User: Which surface does this nanobody cover on its target, a DUF3802 domain-containing protein from Oceanospirillales?

Target: MNNSSIADVIEIICELSKILDDVYWEANSCEEKDRVYNLASILNAEFIELSKVSVQDHHFNYEVISVSQEALKQALTLFQQQVPKQVRRQTTLSRLNATLHQLIVALTT

Starting binder: QVQLQESGGGLVQPGGSLRLSCAASGTIFFLHSMGWYRQAPGKERELVASISSRGSTNYAESVEGRFTISRDNVKNTLYLQMNSLKPEDTAMYYCRDEKYDSWGQGTQVTVSS

A model of the two together, with the target as the first chain:
């Protein structure tokens, strides 16, 4: 469904970024850190574009700006397959999975 | 671990300019608030300027209008442009990652005729 607003997605991206920072801190290898850093970078690029949108327009339906919607979905799906396996703390893992799901759903038309 | 390395300090005449740099590694730089602090001999370390992860800035009153903090999230580098330097700006300048309370080694700025 296309019910997610720009305001909703900004909040989801901010929350996911905070979770990714925790996952990065907890990672045991450069490869694990790189996977987290890569997604965080993609989300940051999207956030930068969203920050250019007037606050008055934040109620409009969200559409991906910085990349294609399919490219963002693929990056999230790949991350979801690989990175939760490295997360040791259950509260971090639960929040990661929930927030990833929220963002993936927001990308469906 | 977070590693911060400052550079760009030196000796400069009053009214001159310097640009400090701080290279960051071991962290997701663009997610963290960063700050420049300074400590003159015999004084406490004080905040000079800070910049949030989203780019909002804050300045000490003593430097506002003369100093500009900025960041390059691609190069993972924090900057401090210092214009109209005064002898009272003489200090060791430190970069800080505000989230992890991590500090660089410092770079000396000396403003003297």
């Amino acid at each position: 469904m296309n019910n997610s607003s720009i305001a909703d997605v900004i909040e989801i991206i901010c929350e996911l970024s905070k979770i990714l920072d925790d996952v990065y801190w907890e990672a045991n290898s450069c490869e694990e850190k790189d996977r987290v850093y890569n997604l965080a970078s993609i989300l940051n690029a999207e956030f930068i574009e969203l920050s250019k949108v007037s606050v008055q327009d934040h109620h409009f339906n969200y559409e991906v700006i910085s990349v294609s919607q399919e490219a963002l979905k693929q990056a999230l799906t790949l991350f979801q397959q690989q990175v939760p396996k490295q997360v040791r703390r259950q509260t971090t893992l639960s929040r990661l999975n929930a927030t990833l799901h929220q963002l993936i759903v927001a990308l469906t038309t | 671990q977070v590693q911060l390395q400052e550079s760009g300090g030196g000796l400069v005449q009053p009214g001159g300019s310097l640009r400090l740099s701080c290279a960051a590694s071991g962290t997701i730089f663009f997610l963290h608030s960063m700050g420049w602090y300074r400590q003159a001999p015999g004084k406490e370390r004080e905040l000079v300027a800070s910049i949030s992860s989203r780019g909002s800035t804050n300045y000490a009153e003593s430097v506002e209008g003369r100093f500009t903090i900025s960041r390059d999230n691609v190069k993972n580098t924090l900057y401090l442009q210092m214009n109209s330097l005064k002898p009272e700006d003489t200090a060791m300048y430190y970069c800080r990652d505000e989230k992890y309370d991590s500090w660089g080694q410092g770079t000396q700025v000396t403003v003297s005729s």

Advisor: A helical face. The binder's Ile28 and Phe30, in CDR1, lie across the target's Tyr37 and Ala40. Its His32 and CDR3 Lys99 engage the target's Asp21, while its Tyr100 rests on the target's Trp25. Numbering is sequential along each chain, not an antibody scheme. Every structure and outcome here is computed, not measured in a lab.

User: Would isoleucine in place of the binder's Thr27 and serine in place of Ile28 outcompete the start?

Advisor: No, it would plausibly lose badly, and no reliable pose emerges. Small, polar serine probably cannot replace isoleucine's packing against the target's Tyr24, Tyr37 and Ala40.

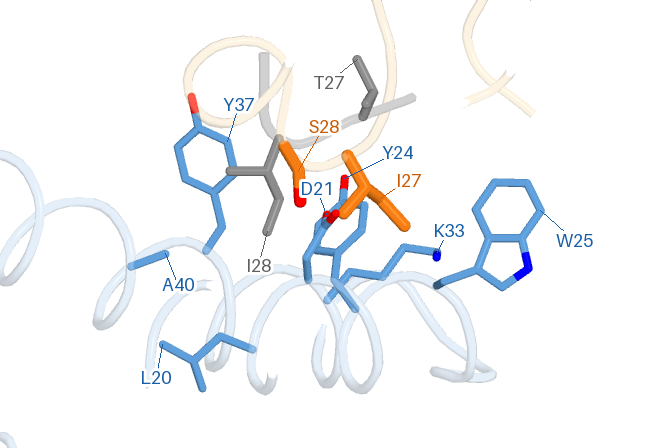
Ile27 and Ser28, overlaid on the earlier pose near target Tyr24 and Tyr37, with old side chains gray, new ones orange and target residues blue. The close-ups each come from a single predicted structure, whose polar contacts are dashed; the text goes by what most predictions agree on, which may be fewer bonds.

User: Do phenylalanine in place of Leu31 and histidine in place of CDR2's Arg54 help or harm?

Advisor: They harm predicted binding greatly. The old residues touch the target's Asp21 and Phe47, respectively; with no dependable new pose, the cause is unclear.

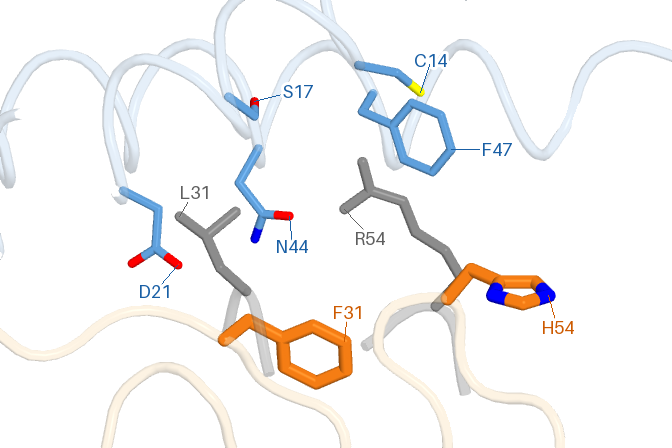
Phe31 and His54 overlaid near target Asp21 and Phe47.

User: With leucine in place of Phe30 and histidine in place of Tyr100, is the binder less sticky?

Advisor: Yes, much less, by prediction, and its placement is uncertain. Both swaps shrink aromatic side chains, perhaps covering the target's Tyr37 and Trp25 less well.

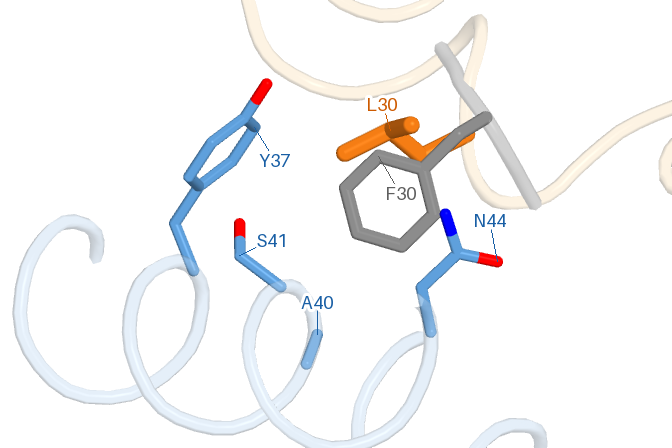
Leu30 overlaid near target Tyr37 and Asn44.

User: Do tryptophan in place of Phe30 and valine in place of Leu31 render it less effective?

Advisor: No, it is modelled as more effective, and becomes the current lead. Trp30 spreads a broader ring over the same target residues, Tyr37, Ala40, Ser41 and Asn44, while Val31 adds Ser17. The binder's Arg54 leaves target Phe47 for a salt bridge with Glu11, and Lys99 gains one with Asp22. Either swap could be responsible.

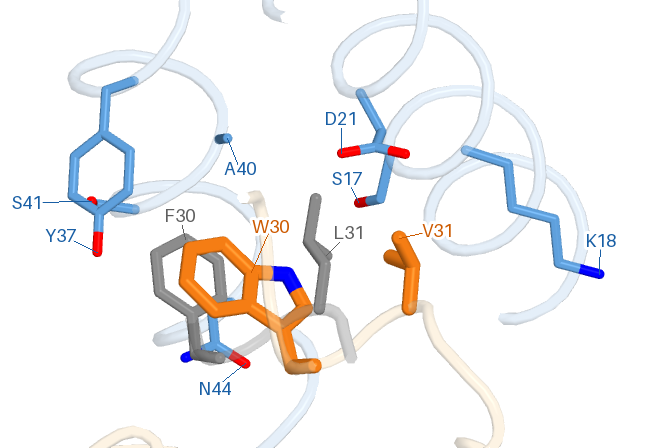
Trp30 and Val31 beside target Ser17, Asp21 and Tyr37.

User: Assess whether leucine in place of His32 and phenylalanine in place of Tyr100 damage binding.

Advisor: They do; predicted binding suffers. Neither new side chain can keep its predecessor's hydrogen bond to the target's Asp21. The pose changes, with Leu32 grazing target Asn44 and Phe100 against Ile48.

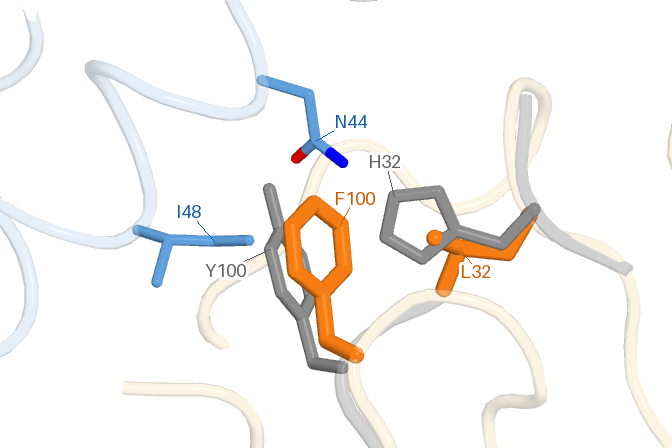
Leu32 and Phe100 near target Asn44 and Ile48, with the old binder overlaid on the new pose.

User: Is serine in place of Lys99, with proline in place of Tyr100, an upgrade or a downgrade?

Advisor: A steep predicted downgrade, without a trustworthy pose. The swaps remove the charge pairing with the target's Asp21 and Asp22 and the ring on its Trp25.

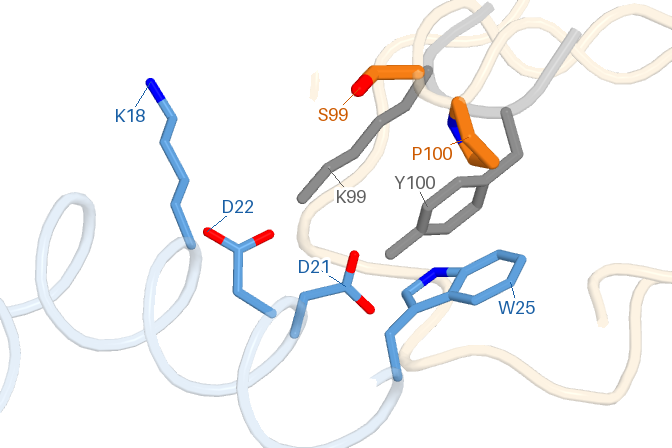
Ser99 and Pro100 near target Asp21, Asp22 and Trp25.

User: Would valine in place of Ile28 and valine in place of Arg54 beat the current lead?

Advisor: No, expect a heavy loss; the binder finds no settled position. Val28 has less reach toward the target's Tyr24 and Tyr37, and Val54 cannot pair with its Glu11.

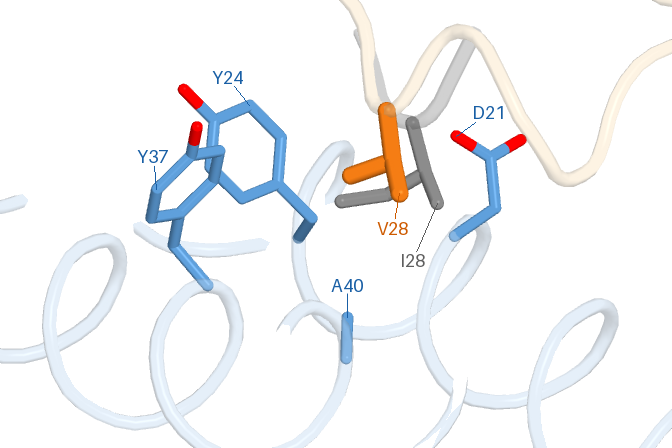
Val28 near target Tyr24 and Tyr37.

User: Do proline in place of Trp30 and arginine in place of Tyr100 help or harm?

Advisor: They do considerable predicted harm, leaving the pose unresolved. Proline gives up the broad contact around the target's Tyr37 and may distort CDR1, obscuring arginine's effect.

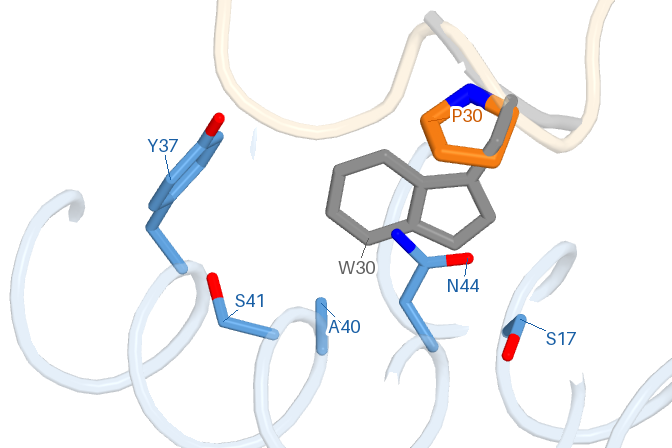
Pro30 overlaid near target Tyr37 and Ala40.

User: Is it less sticky with asparagine in place of Thr27, valine in place of Ile28 and arginine in place of Tyr100?

Advisor: Yes, far less in the prediction, which offers no firm pose. Thr27 only brushes the target, so reduced packing at binder position 28 is one suspect.

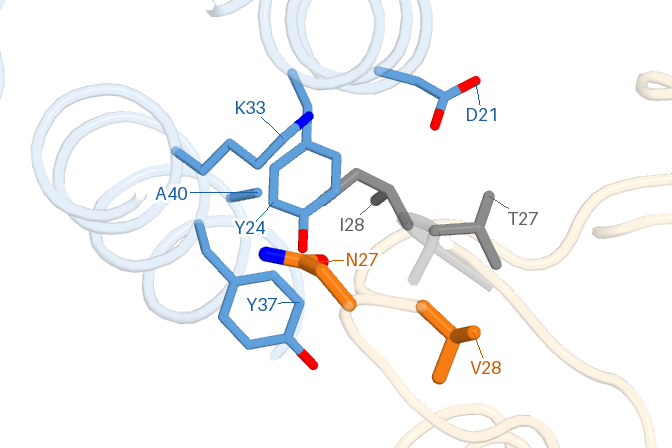
Asn27 and Val28 overlaid near target Tyr24 and Tyr37.

User: Do tryptophan in place of Met34, aspartate in place of Ser52 and arginine in place of Tyr100 make it less effective?

Advisor: No, far more effective by prediction; this design becomes the current lead. Like tyrosine, Arg100 lies on the target's Trp25, but its positive charge adds a salt bridge to Asp21, and it hydrogen-bonds to that residue's backbone. The binder's Val2 also reaches Trp25, though Arg54 loses target Glu11. Trp34 (CDR1) and Asp52 (CDR2) make no lasting target contact but might shape the loops, so arginine cannot take sole credit.

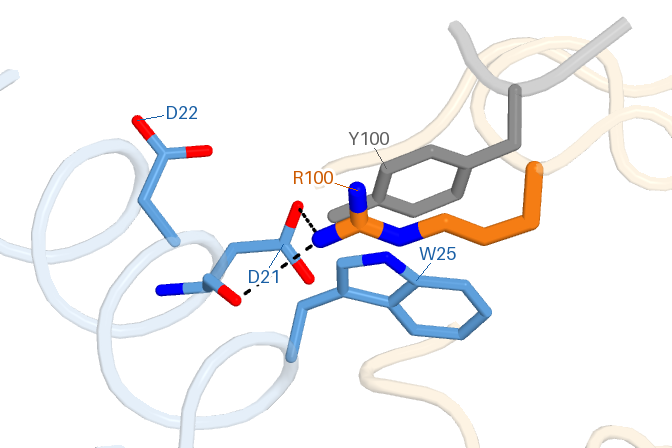
Arg100 beside target Asp21, Asp22 and Trp25.

User: Assess whether phenylalanine in place of Trp30, leucine in place of Val31 and tyrosine in place of Arg100 damage binding.

Advisor: They do; modelled binding suffers severely. Phe30 keeps the same partners, but Leu31 misses the target's Ser17, and Tyr100 keeps Trp25 without the bonds to Asp21. Evidently Trp34 and Asp52 alone cannot sustain the gain.

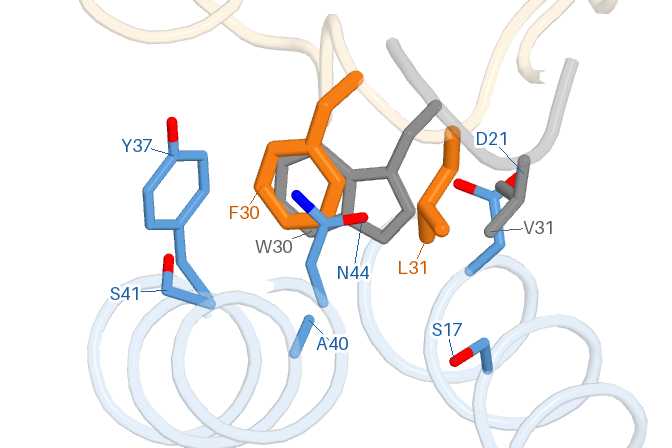
Phe30 and Leu31 beside target Asp21 and Tyr37.

User: Upgrade or downgrade: leucine in place of Trp30 and asparagine in place of Lys99?

Advisor: A major computed downgrade, with no convincing pose. Lys99 now only skims the target's Asp21 and Asp22, so losing tryptophan's broad ring seems the likelier cause.

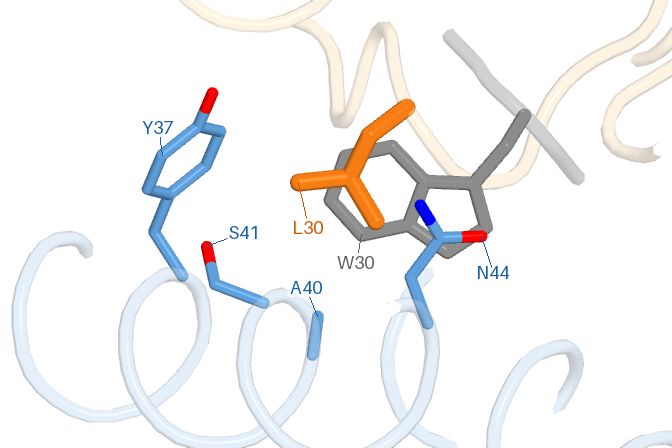
Leu30 near target Tyr37 and Ser41.

User: Would asparagine in place of Thr27, valine in place of Ile28 and lysine in place of Arg100 outcompete the current lead?

Advisor: No, it would plausibly trail far behind, and its placement is unreliable. Lysine keeps the charge but lacks arginine's flat tip for the target's Trp25. However, the same CDR1 pair also fares badly alongside arginine.

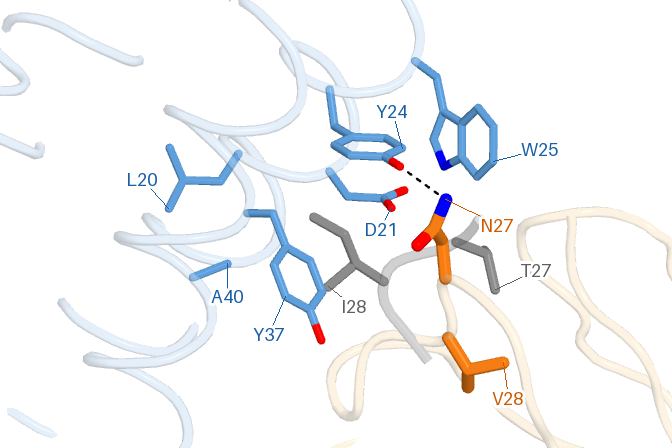
Asn27 and Val28 near target Tyr24 and Tyr37.

User: Do serine in place of Trp30 and tryptophan in place of Arg100 help or harm?

Advisor: They harm predicted binding sharply, and no clear pose remains. Serine can cover little of the target's Tyr37 patch, and tryptophan offers its Asp21 no charge.

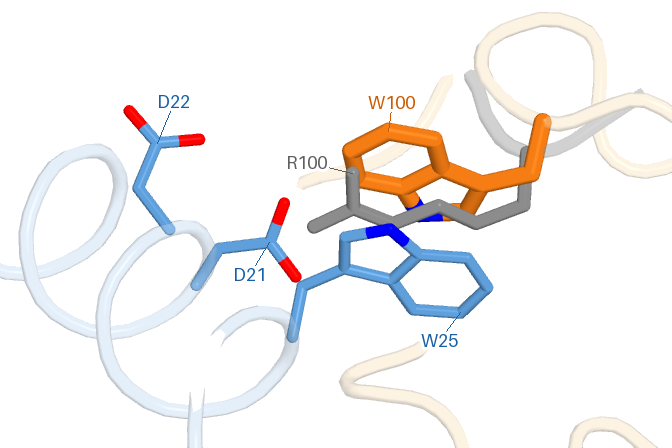
Trp100 overlaid near target Asp21 and Trp25.

User: Is it less sticky with methionine in place of Gly26 and serine in place of Arg100?

Advisor: Yes, much less, as modelled. Met26, in CDR1, gains a backbone hydrogen bond to the target's Tyr24. Ser100 still touches its Trp25 but loses Asp21, which probably outweighs that gain.

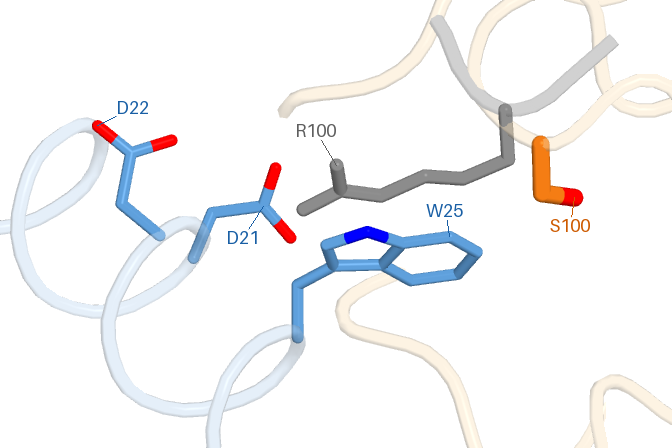
Ser100 beside target Asp21 and Trp25.

User: Do glutamine in place of Val31 and leucine in place of Arg100 render it less effective?

Advisor: Yes, far less by prediction, with the pose in doubt. Glutamine makes a nonpolar contact with the target's Ser17 and Asp21 polar, and leucine cannot form the salt bridge.

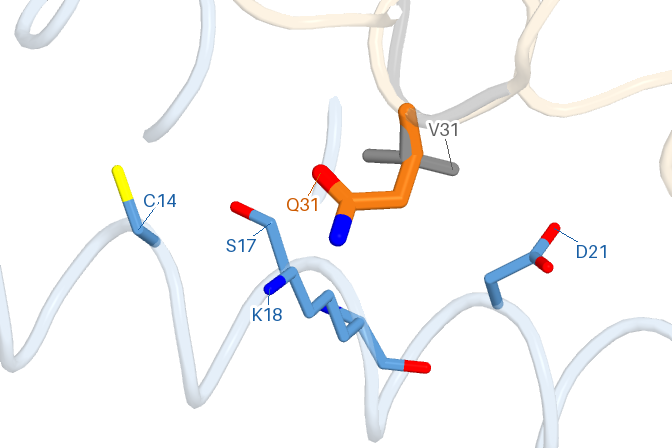
Gln31 overlaid near target Ser17 and Asp21.

User: Assess whether leucine in place of Trp30, aspartate in place of Arg54 and leucine in place of Lys99 damage binding.

Advisor: They do, badly, in a prediction lacking a credible pose. Of the three old residues, only Trp30 sits firmly on the target, though shedding positive charge near an acidic surface may also hurt.

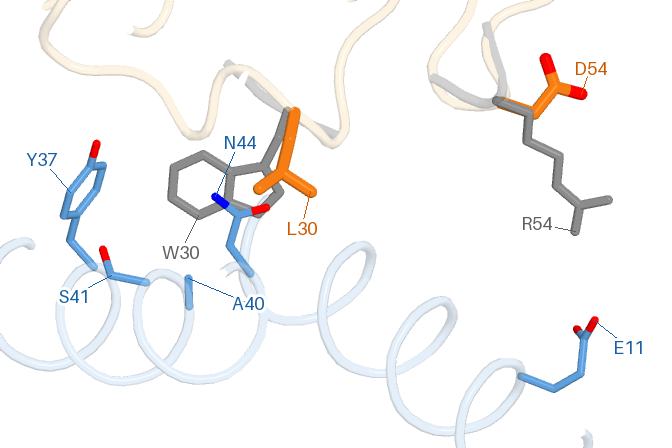
Leu30 and Asp54 overlaid near target Tyr37 and Glu11.

User: Upgrade or downgrade: arginine in place of Gly26 and leucine in place of Val31?

Advisor: A predicted upgrade, making it the current lead. Arg26 merely grazes the target's Tyr24, as glycine does, and Leu31 keeps Ser17 and Asp21. The binder's Ile28 loses target Asp21, and its Asn73 a backbone hydrogen bond to Asn44, so the contacts don't explain the gain.

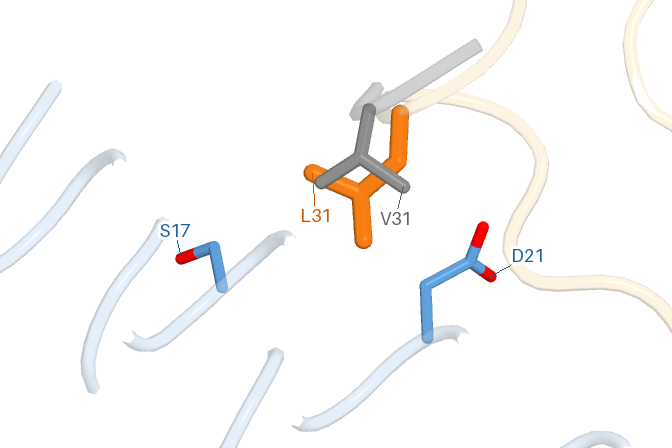
Leu31 beside target Ser17 and Asp21.

User: Would leucine in place of Ile28 and valine in place of Arg100 outcompete the current lead?

Advisor: No, it would plausibly lose by a wide margin. Leu28 keeps the target's Tyr24 and Tyr37 and adds Asp21. Val100 retains Trp25 but loses both bonds to Asp21, the likelier cause.

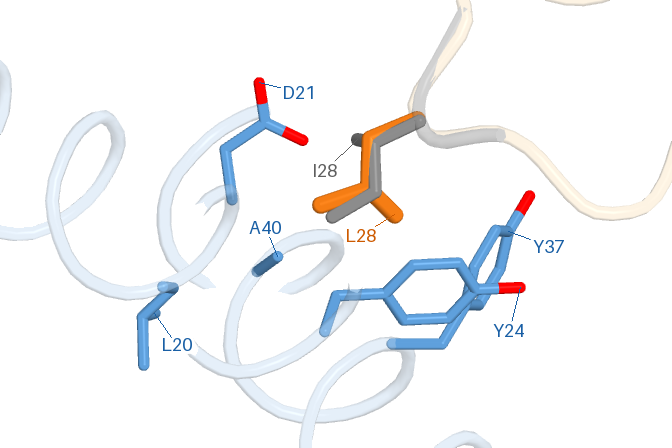
Leu28 beside target Asp21, Tyr24 and Tyr37.

User: Which design is best overall?

Advisor: The one carrying Arg26, Trp30, Trp34, Asp52 and Arg100, with Leu31 restored. It is predicted to bind far better than the start, with a confidently modelled interface.

Final binder: QVQLQESGGGLVQPGGSLRLSCAASRTIFWLHSWGWYRQAPGKERELVASIDSRGSTNYAESVEGRFTISRDNVKNTLYLQMNSLKPEDTAMYYCRDEKRDSWGQGTQVTVSS

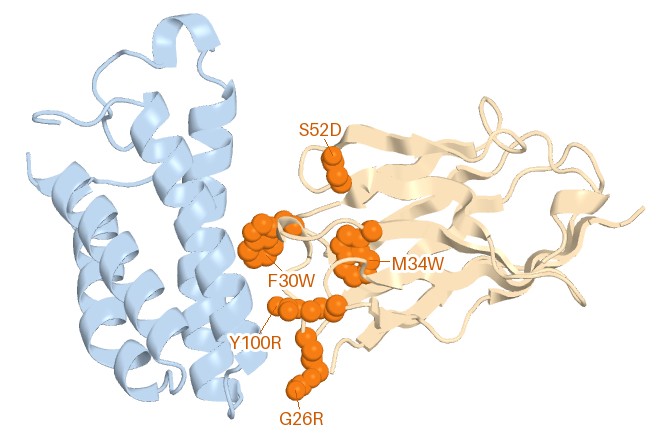
The final complex, target pale blue and binder pale orange, with side chains that differ from the start as orange spheres.

User: What does this target want from a binder?

Advisor: The predictions favor a large aromatic, preferably tryptophan, at binder position 30, covering the target's Tyr37, Ala40, Ser41 and Asn44. They favor isoleucine at 28 against its Tyr24 and Tyr37, and leucine or valine at 31 against its Ser17 and Asp21. Target Asp21 also wants polar partners: the binder's His32, and Arg100, which supplies positive charge while lying on target Trp25. From the framework, Val2 adds packing on Trp25 and Asn76 a hydrogen bond to Tyr37.

Since swaps always come in combination, these preferences are inferences. The predictions argue against shrinking binder position 28, putting a nonaromatic residue at 30, or giving up the bonds from 32 and 100 to the target's Asp21.